Nanobody design against a FimD/PapC C-terminal domain-containing protein from Providencia

This site posed a problem of mixed chemistry. Aromatic and aliphatic side chains lay among exposed backbone groups and charged residues, so a binder had to cover greasy surface while finding partners for the polar atoms it buried. The target was a Providencia FimD/PapC C-terminal domain-containing protein, possibly just one domain of it, and the binder was a 121-residue nanobody. All structures and outcomes here were computed, and none was measured in a lab.

Target sequence: MVLVHFPVKRGKRSFFTIRLADGKLAPFGALASLVTEKGELTSNDINVGIINDMGQVYLSGLEPSGTIKLKWGAKQSQQCEFQYQLLETDLNQGFYHVPVICQRKEAL

Starting nanobody: QVQLVETGGGSVQAGDSLTLSCAASERTFSLYLVGWYRQVPGKEREPVAALKDEGSPPNYADSVEGRFTISRDNAKNTMYLRMSSLKPEDTAVYYCAALRLDRSGDLYQYWGQGTQVTVSS

Backbone model:
């Protein structure tokens, strides 16, 4: 993929501070992945991030809004999703900083 | 840029043990959160184990807790995954990763290219 394509490729950069529904920080080492418009997960390294010890992840290549899936195991109780919106009030020094609550998807 | 190189993968039988190594090329490895991740073809990559630093308790996936041990040797810029009591379900490509986020917002996140582990019943 060529970064300078016509039209210009862009993507926003954001740190997310992620808490689970019970209020605890997301587990360090968890994977955060951008969900595509087709609902599929990407394996592209720029759209996959690792949760650090402060419950934070950095993702780039972002649209102004979207959905991110978090996974720290194979069980449904070890996965969650959140929707995000990048707002100007969250922008600091070229990066967005977005606190979020990651909600578990209900199993059928 | 940091390069991560996994070694130690291979084919073993159920019940066997295997130790994976991940060597980092340069940089102060001690500043990185480190982890092992695995991927079965057709499935999502999943976390296996993560470790903040040598003195911290690791975080393990439930499926490997009690069987796998992550460790690191910062003097050698190397981390390890000791896998014991291996099961066919542990068959996957194993990736190492290293992550650091500094105060300036600079992110250092690197992935290895993966090493295959195959466990036969």
């Amino acid at each position: 993929m060529v970064l300078v394509h016509f039209p210009v490729k862009r993507g926003k950069r954001s740190f997310f501070t992620i808490r689970l529904a019970d209020g605890k920080l997301a587990p360090f080492g968890a994977l955060a992945s951008l969900v595509t418009e087709k609902g599929e997960l990407t394996s592209n390294d720029i759209n996959v991030g690792i949760i650090n010890d402060m419950g934070q992840v950095y993702l780039s290549g972002l649209e102004p809004s979207g959905t991110i899936k978090l996974k720290w195991g194979a069980k449904q109780s070890q996965q969650c999703e959140f929707q995000y919106q990048l707002l100007e009030t969250d922008l600091n020094q070229g990066f967005y900083h977005v606190p979020v609550i990651c909600q578990r998807k209900e199993a059928l | 840029q940091v390069q991560l190189v996994e070694t130690g993968g291979g084919s073993v039988q159920a019940g066997d043990s295997l130790t994976l190594s991940c060597a980092a090329s340069e940089r102060t490895f001690s500043l990185y959160l480190v982890g092992w991740y695995r991927q079965v073809p057709g499935k999502e990559r999943e976390p296996v184990a993560a470790l903040k630093d040598e003195g911290s308790p690791p975080n393990y996936a439930d499926s490997v807790e009690g069987r796998f041990t992550i460790s690191r040797d910062n003097a050698k810029n190397t981390m390890y995954l000791r896998m014991s009591s291996l099961k066919p379900e542990d068959t996957a490509v194993y990736y190492c990763a290293a992550l650091r986020l500094d105060r300036s917002g600079d992110l250092y996140q690197y992935w290895g290219q993966g090493t295959q582990v195959t466990v036969s019943s």

Residues are numbered sequentially along each chain, not by an antibody scheme. In the starting model, the nanobody's framework covered target L31 and I50, and its E44 formed salt bridges with target K69 and K71. CDR1 and CDR2 gathered around target F28, while CDR3 ran past target I50, N52 and Y58. Each variant was made from the baseline, the best design so far, and compared with it. Mutations always refer to the nanobody.

The first variant was A97V, in CDR3, where the alanine had only grazed target I50. The predicted effect on binding was strongly detrimental. No reliable pose emerged, perhaps because a branched side chain did not fit where a methyl group had sat.

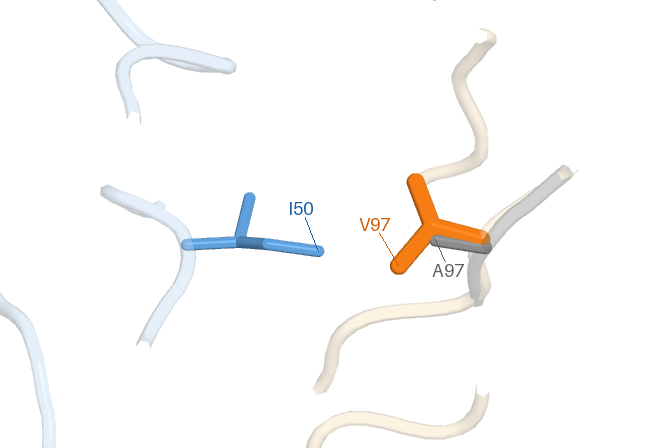
A97V laid onto the baseline pose near target I50, with the old side chain gray, the new one orange and target residues blue. Throughout, dashed lines are the polar contacts of just the one model drawn; the description keeps to bonds found in a majority of the models.

The next variant combined L51I, P57L and N59D in CDR2. L51 and P57 had brushed target F28, while N59 lay against it and hydrogen-bonded to its backbone. The set was annotated as affinity-reducing in the prediction, and the complex could not be modelled with confidence. Aspartate lacks asparagine's side-chain hydrogen-bond donor, which may have mattered, but the mutations were not tested separately.

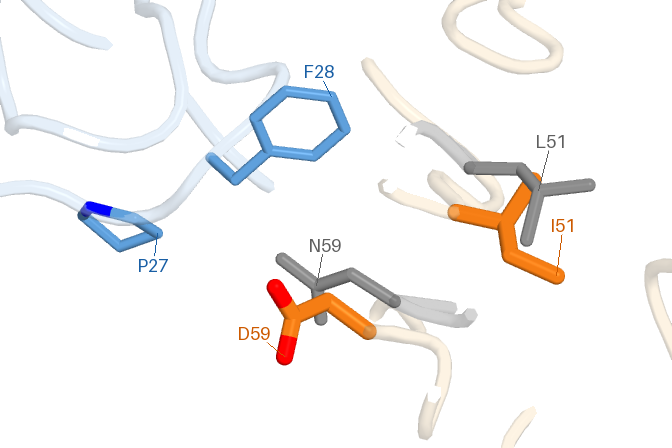
N59D and L51I with target P27 and F28.

A50I replaced a CDR2 alanine that rested against target F28. The change was predicted to hurt binding badly. The model found no convincing placement, suggesting that the aromatic ring left too little room for isoleucine.

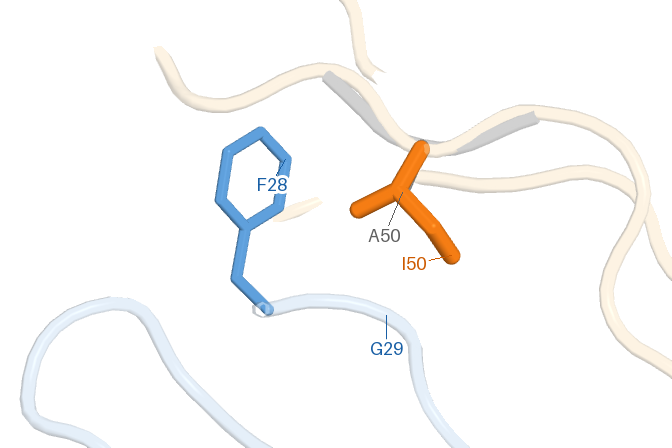
A50I laid onto the baseline pose, with target F28 and G29.

L101M altered a CDR3 leucine in light contact with target F15, N52 and Q56. For predicted binding, it was highly detrimental. The pose became uncertain, and the leucine's faint contacts did not explain so large a response to a conservative mutation.

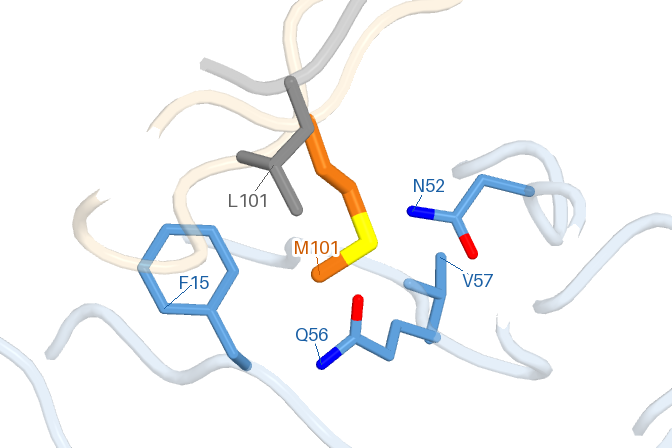
L101M laid onto the baseline pose, with target F15, N52, Q56 and V57.

L107F, also in CDR3, changed a leucine that lay against target Y58. Its computed effect on binding was strongly favorable, and the variant became the baseline. The phenylalanine kept Y58 and also reached target F15, while nanobody L33 gained contact with target D53. Spanning both aromatic residues probably anchored the loop better.

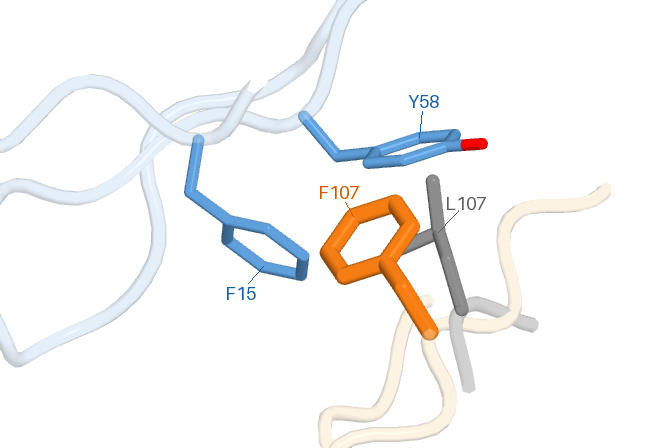
L107F with target F15 and Y58.

L51I and N59D were then combined with L99P. L51 had grazed target F28, N59 had bonded to its backbone, and L99 in CDR3 had covered target I50 and N52. The predicted annotation was strongly affinity-reducing. I51 and P99 kept their predecessors' contacts, but D59 had no stable partner and the pose shifted. Nanobody L33 and K52 no longer rested on target D53, and Q109 lost its bond to the target I50 backbone. The missing donor at 59 or proline's constraint on the loop could have contributed.

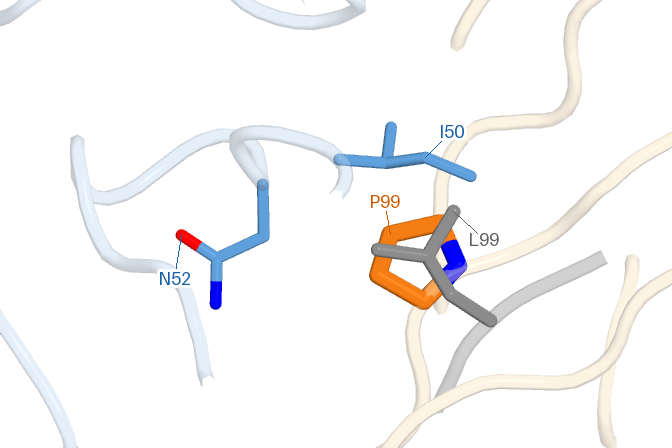
L99P with target I50 and N52.

Q109E altered a CDR3 glutamine that lay over target G49 and I50 and hydrogen-bonded to the backbone of V48 and I50. The change was expected to hurt binding severely. No trustworthy pose remained. Glutamate has nearly the same shape, but it cannot donate a hydrogen bond to a backbone carbonyl, and it would have placed a charge against the strand.

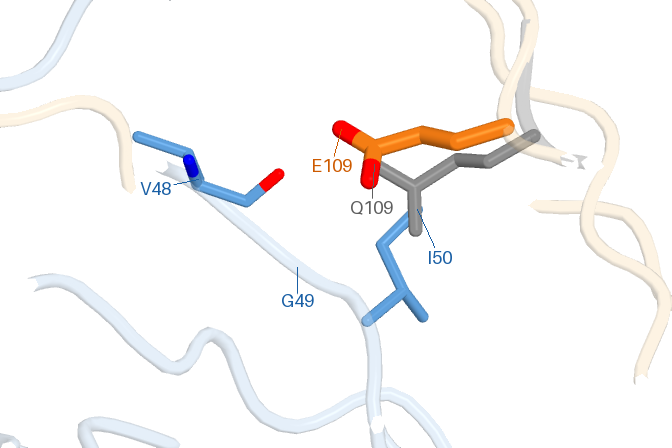
Q109E laid onto the baseline pose, with target V48, G49 and I50.

A97W, L101I and F107L came together. A97 had been just within reach of target I50, L101 now sat against target F15, and F107 spanned target F15 and Y58. For modelled binding, the combination was very detrimental, and it gave no dependable pose. It reversed the earlier gain at 107 and put a large ring where even valine had been poorly tolerated, so either could have been responsible, as could the mutation at 101.

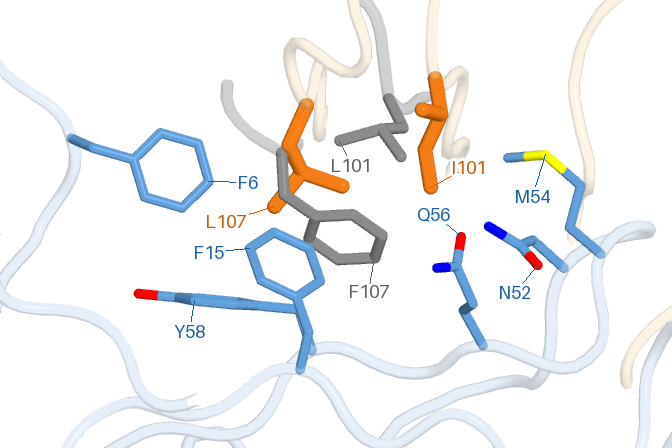
F107L and L101I with target F6, F15, N52, M54, Q56 and Y58.

Q109N shortened the glutamine that bonded to the backbone of target V48 and I50. The predicted effect on binding was strongly detrimental. Asparagine still lay on target G49 and I50 but made neither hydrogen bond, and nanobody L33 lost target D53. The amide apparently needed glutamine's full length to reach its partners.

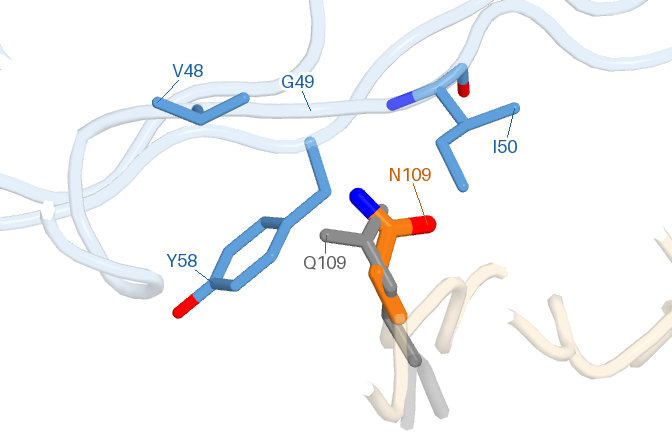
Q109N with target V48, G49, I50 and Y58.

Another variant carried L51K, N59H and L99D, changing the light contact with target F28, the bond to its backbone and the cover over target I50 and N52, respectively. It was annotated as sharply reducing predicted affinity. K51 and H59 only skimmed F28, and D99 kept just a faint contact with I50. The contact between nanobody L33 and target D53 disappeared, as did Q109's bond to target I50. A carboxylate was probably a poor cover for isoleucine, although the lost bond at 59 could also have counted.

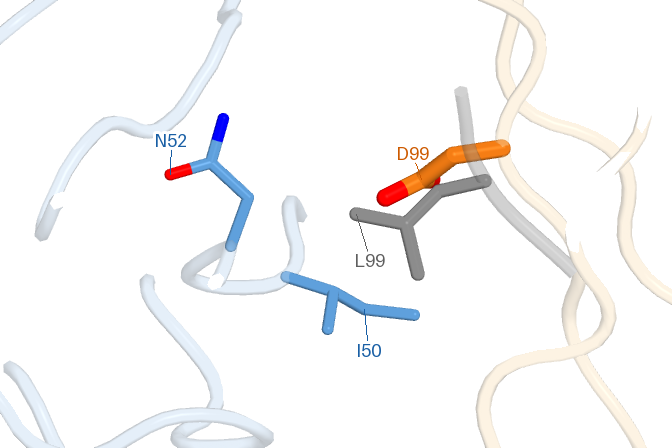
L99D with target I50 and N52.

K52R was tried with F107L and Q109E. In this baseline, K52 of CDR2 lay against target F28 and D53 and formed a salt bridge with D53. F107 covered target F15 and Y58, and Q109 bonded to the backbone of target V48 and I50. The changes were predicted to hurt binding greatly, and no pose was well supported. Leucine at 107 and glutamate at 109 had each already fared poorly against this baseline, so little could be learned about arginine.

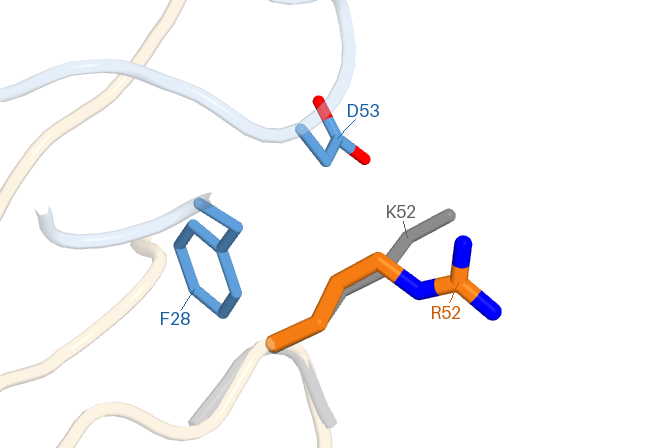
K52R laid onto the baseline pose, with target F28 and D53.

The following variant combined L51I, K52N and L99F. L51 had brushed target F28, K52 had contacted target F28 and D53, and L99 had rested on target I50 and N52. For computed binding, this was highly detrimental. The nanobody could not be placed reliably. Asparagine removed the charge facing D53 and phenylalanine may have crowded I50, but their shares of the loss were unknown.

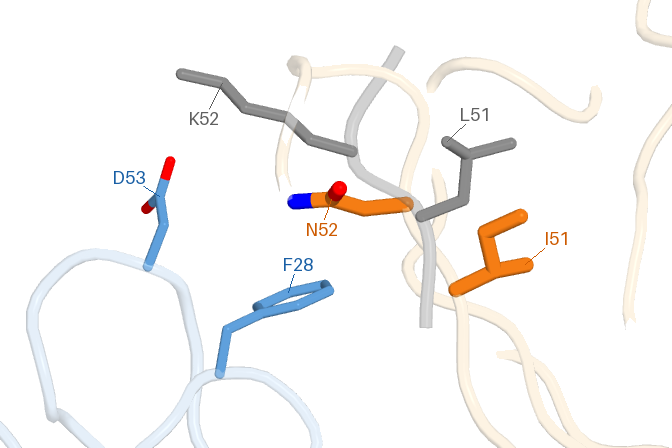
K52N and L51I with target F28 and D53.

K52I changed only the lysine that lay along target F28 and paired with D53. The modelled effect on binding was strongly detrimental, with no credible pose. Isoleucine offered hydrocarbon for the ring but nothing for the carboxylate, suggesting that lysine suited this spot by supplying both a flexible aliphatic chain and a charged tip.

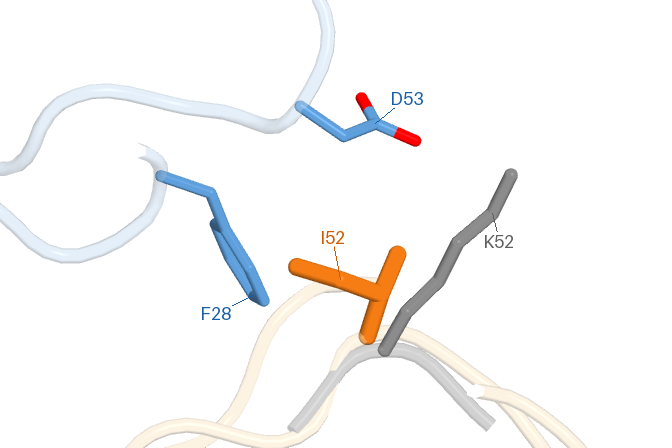
K52I laid onto the baseline pose, with target F28 and D53.

A50V returned to the alanine against target F28. The predicted annotation was strongly affinity-reducing. Valine touched both F28 and target G29, but nanobody N59 lost its bond to the F28 backbone and L33 lost target D53. Together with A50I, this suggested that extra bulk here pushed neighboring contacts apart.

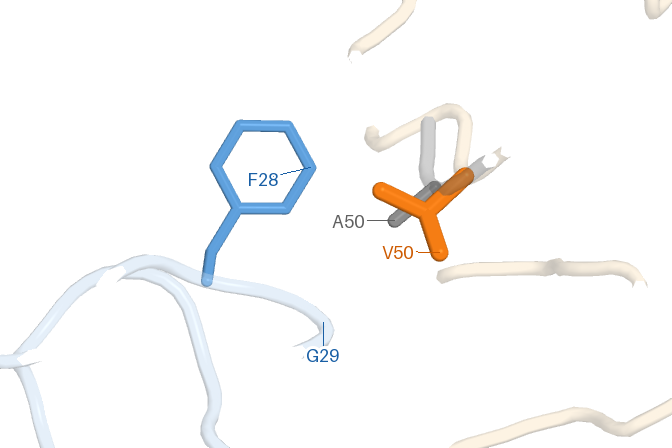
A50V with target F28 and G29.

L33V shortened a CDR1 leucine that reached target F28, N52 and D53. The change was predicted to hurt binding considerably. Valine kept only D53, although nanobody N59 gained packing against target F28 and D62 against target Q78. Leucine's length was probably needed to bridge F28 and N52.

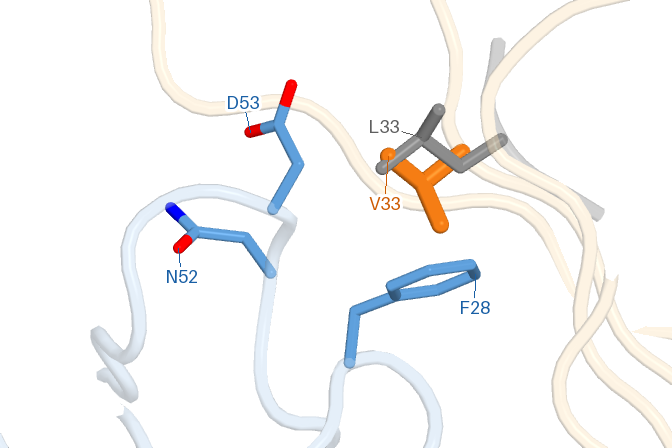
L33V with target F28, N52 and D53.

L33V was next joined by L101W and F107I. L33 had touched target F28, N52 and D53, L101 had touched target F15, and F107 had touched F15 and Y58. For predicted binding, the set was detrimental, though less so than L33V alone. V33 kept only F28, I107 retained F15 and Y58, and W101 spread across target F15, N52, Q56, V57 and Y58. Nanobody N59 and D62 gained the same contacts as with L33V. The CDR3 mutations may have partly offset the shorter side chain at 33.

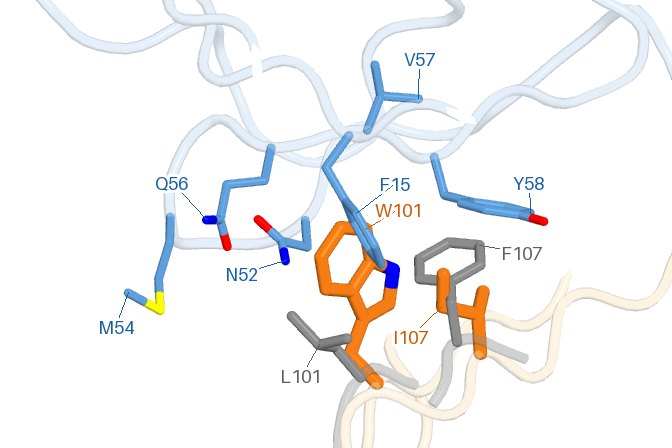
L101W and F107I with target F15, N52, M54, Q56, V57 and Y58.

V34L, L101T and F107N formed another variant. V34 in CDR1 had grazed target F28, L101 had rested on target F15, and F107 had spanned F15 and Y58. The computed effect on binding was favorable, and the variant became the baseline with all three mutations. L34 made no steady target contact, T101 kept F15 and added a hydrogen bond to target N52, and N107 still contacted F15 and Y58. Nanobody N59 settled against target F28 and D62 against target Q78, while L33 lost D53. The new hydrogen bond was a plausible contributor, but no mutation was isolated. Evidently position 107 could cover both rings without being aromatic itself.

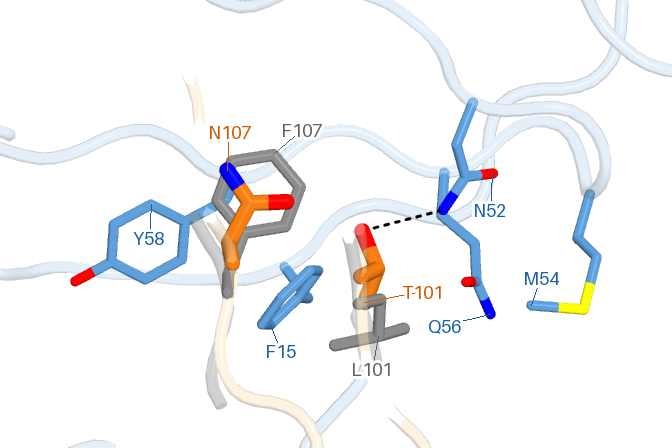
F107N and L101T with target F15, N52, M54, Q56 and Y58.

Q109M replaced the glutamine, still bonded to the backbone of target V48 and I50, with a nonpolar side chain of similar length. It was annotated as affinity-reducing in the prediction. Methionine lay on target G49 and I50 without the hydrogen bonds. Nanobody T101 also lost its bond to target N52, and N107 lost target F15. As with the other mutations at 109, the likely cost was the loss of an amide that held CDR3 to the strand.

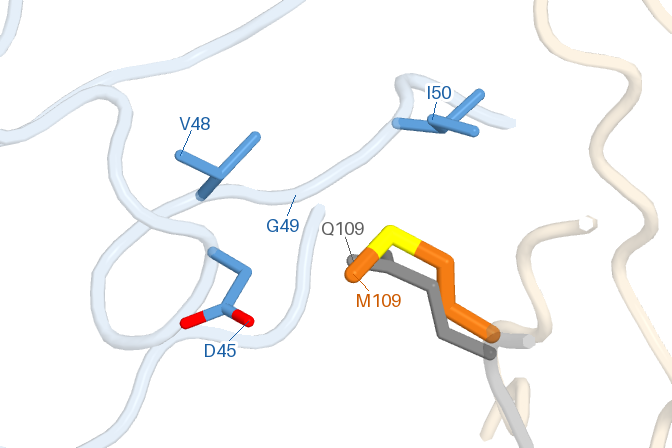
Q109M with target D45, V48, G49 and I50.

The best design overall carried V34L, L101T and L107N relative to the start. Its interface was modelled with confidence, and its predicted binding was far better than that of the starting nanobody.

Final nanobody: QVQLVETGGGSVQAGDSLTLSCAASERTFSLYLLGWYRQVPGKEREPVAALKDEGSPPNYADSVEGRFTISRDNAKNTMYLRMSSLKPEDTAVYYCAALRTDRSGDNYQYWGQGTQVTVSS

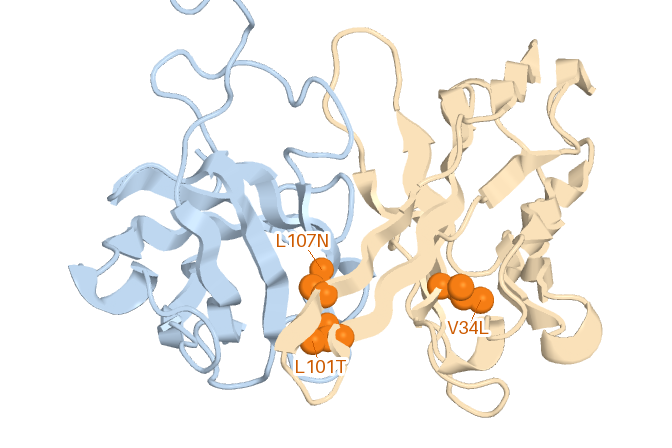
The final complex, with the target pale blue, the nanobody pale orange and the side chains that differ from the start as orange spheres.

Taken together, the predictions favored a close fit around target F28: a small alanine at nanobody position 50, leucine at 33, lysine at 52 reaching toward target D53, and asparagine at 59 bonding to the F28 backbone. Along target V48 to I50, they favored glutamine at 109, which had both the donor and the reach. Leucine at 99 covered target I50 and N52, though its replacements were tested only in combinations. Around target F15 and Y58, they favored a side chain at 107 that touched both rings, either phenylalanine or, alongside T101 and L34, asparagine. Threonine at 101 offered a hydrogen bond to target N52.

The framework carried the rest of the modelled interface and was never varied. Nanobody Y37, R45, P47 and W111 surrounded target L31, Y37 bonded to the target G29 backbone, E44 paired with target K69 and K71, E46 also paired with K71, and D62 bonded to target Q78. The predictions argued against added bulk at 50 or 97, a shorter side chain at 33, methionine at 101, loss of the charge at 52, and replacement of the glutamine at 109. Extra contact was no advantage when it came at the expense of hydrogen bonds to the target backbone.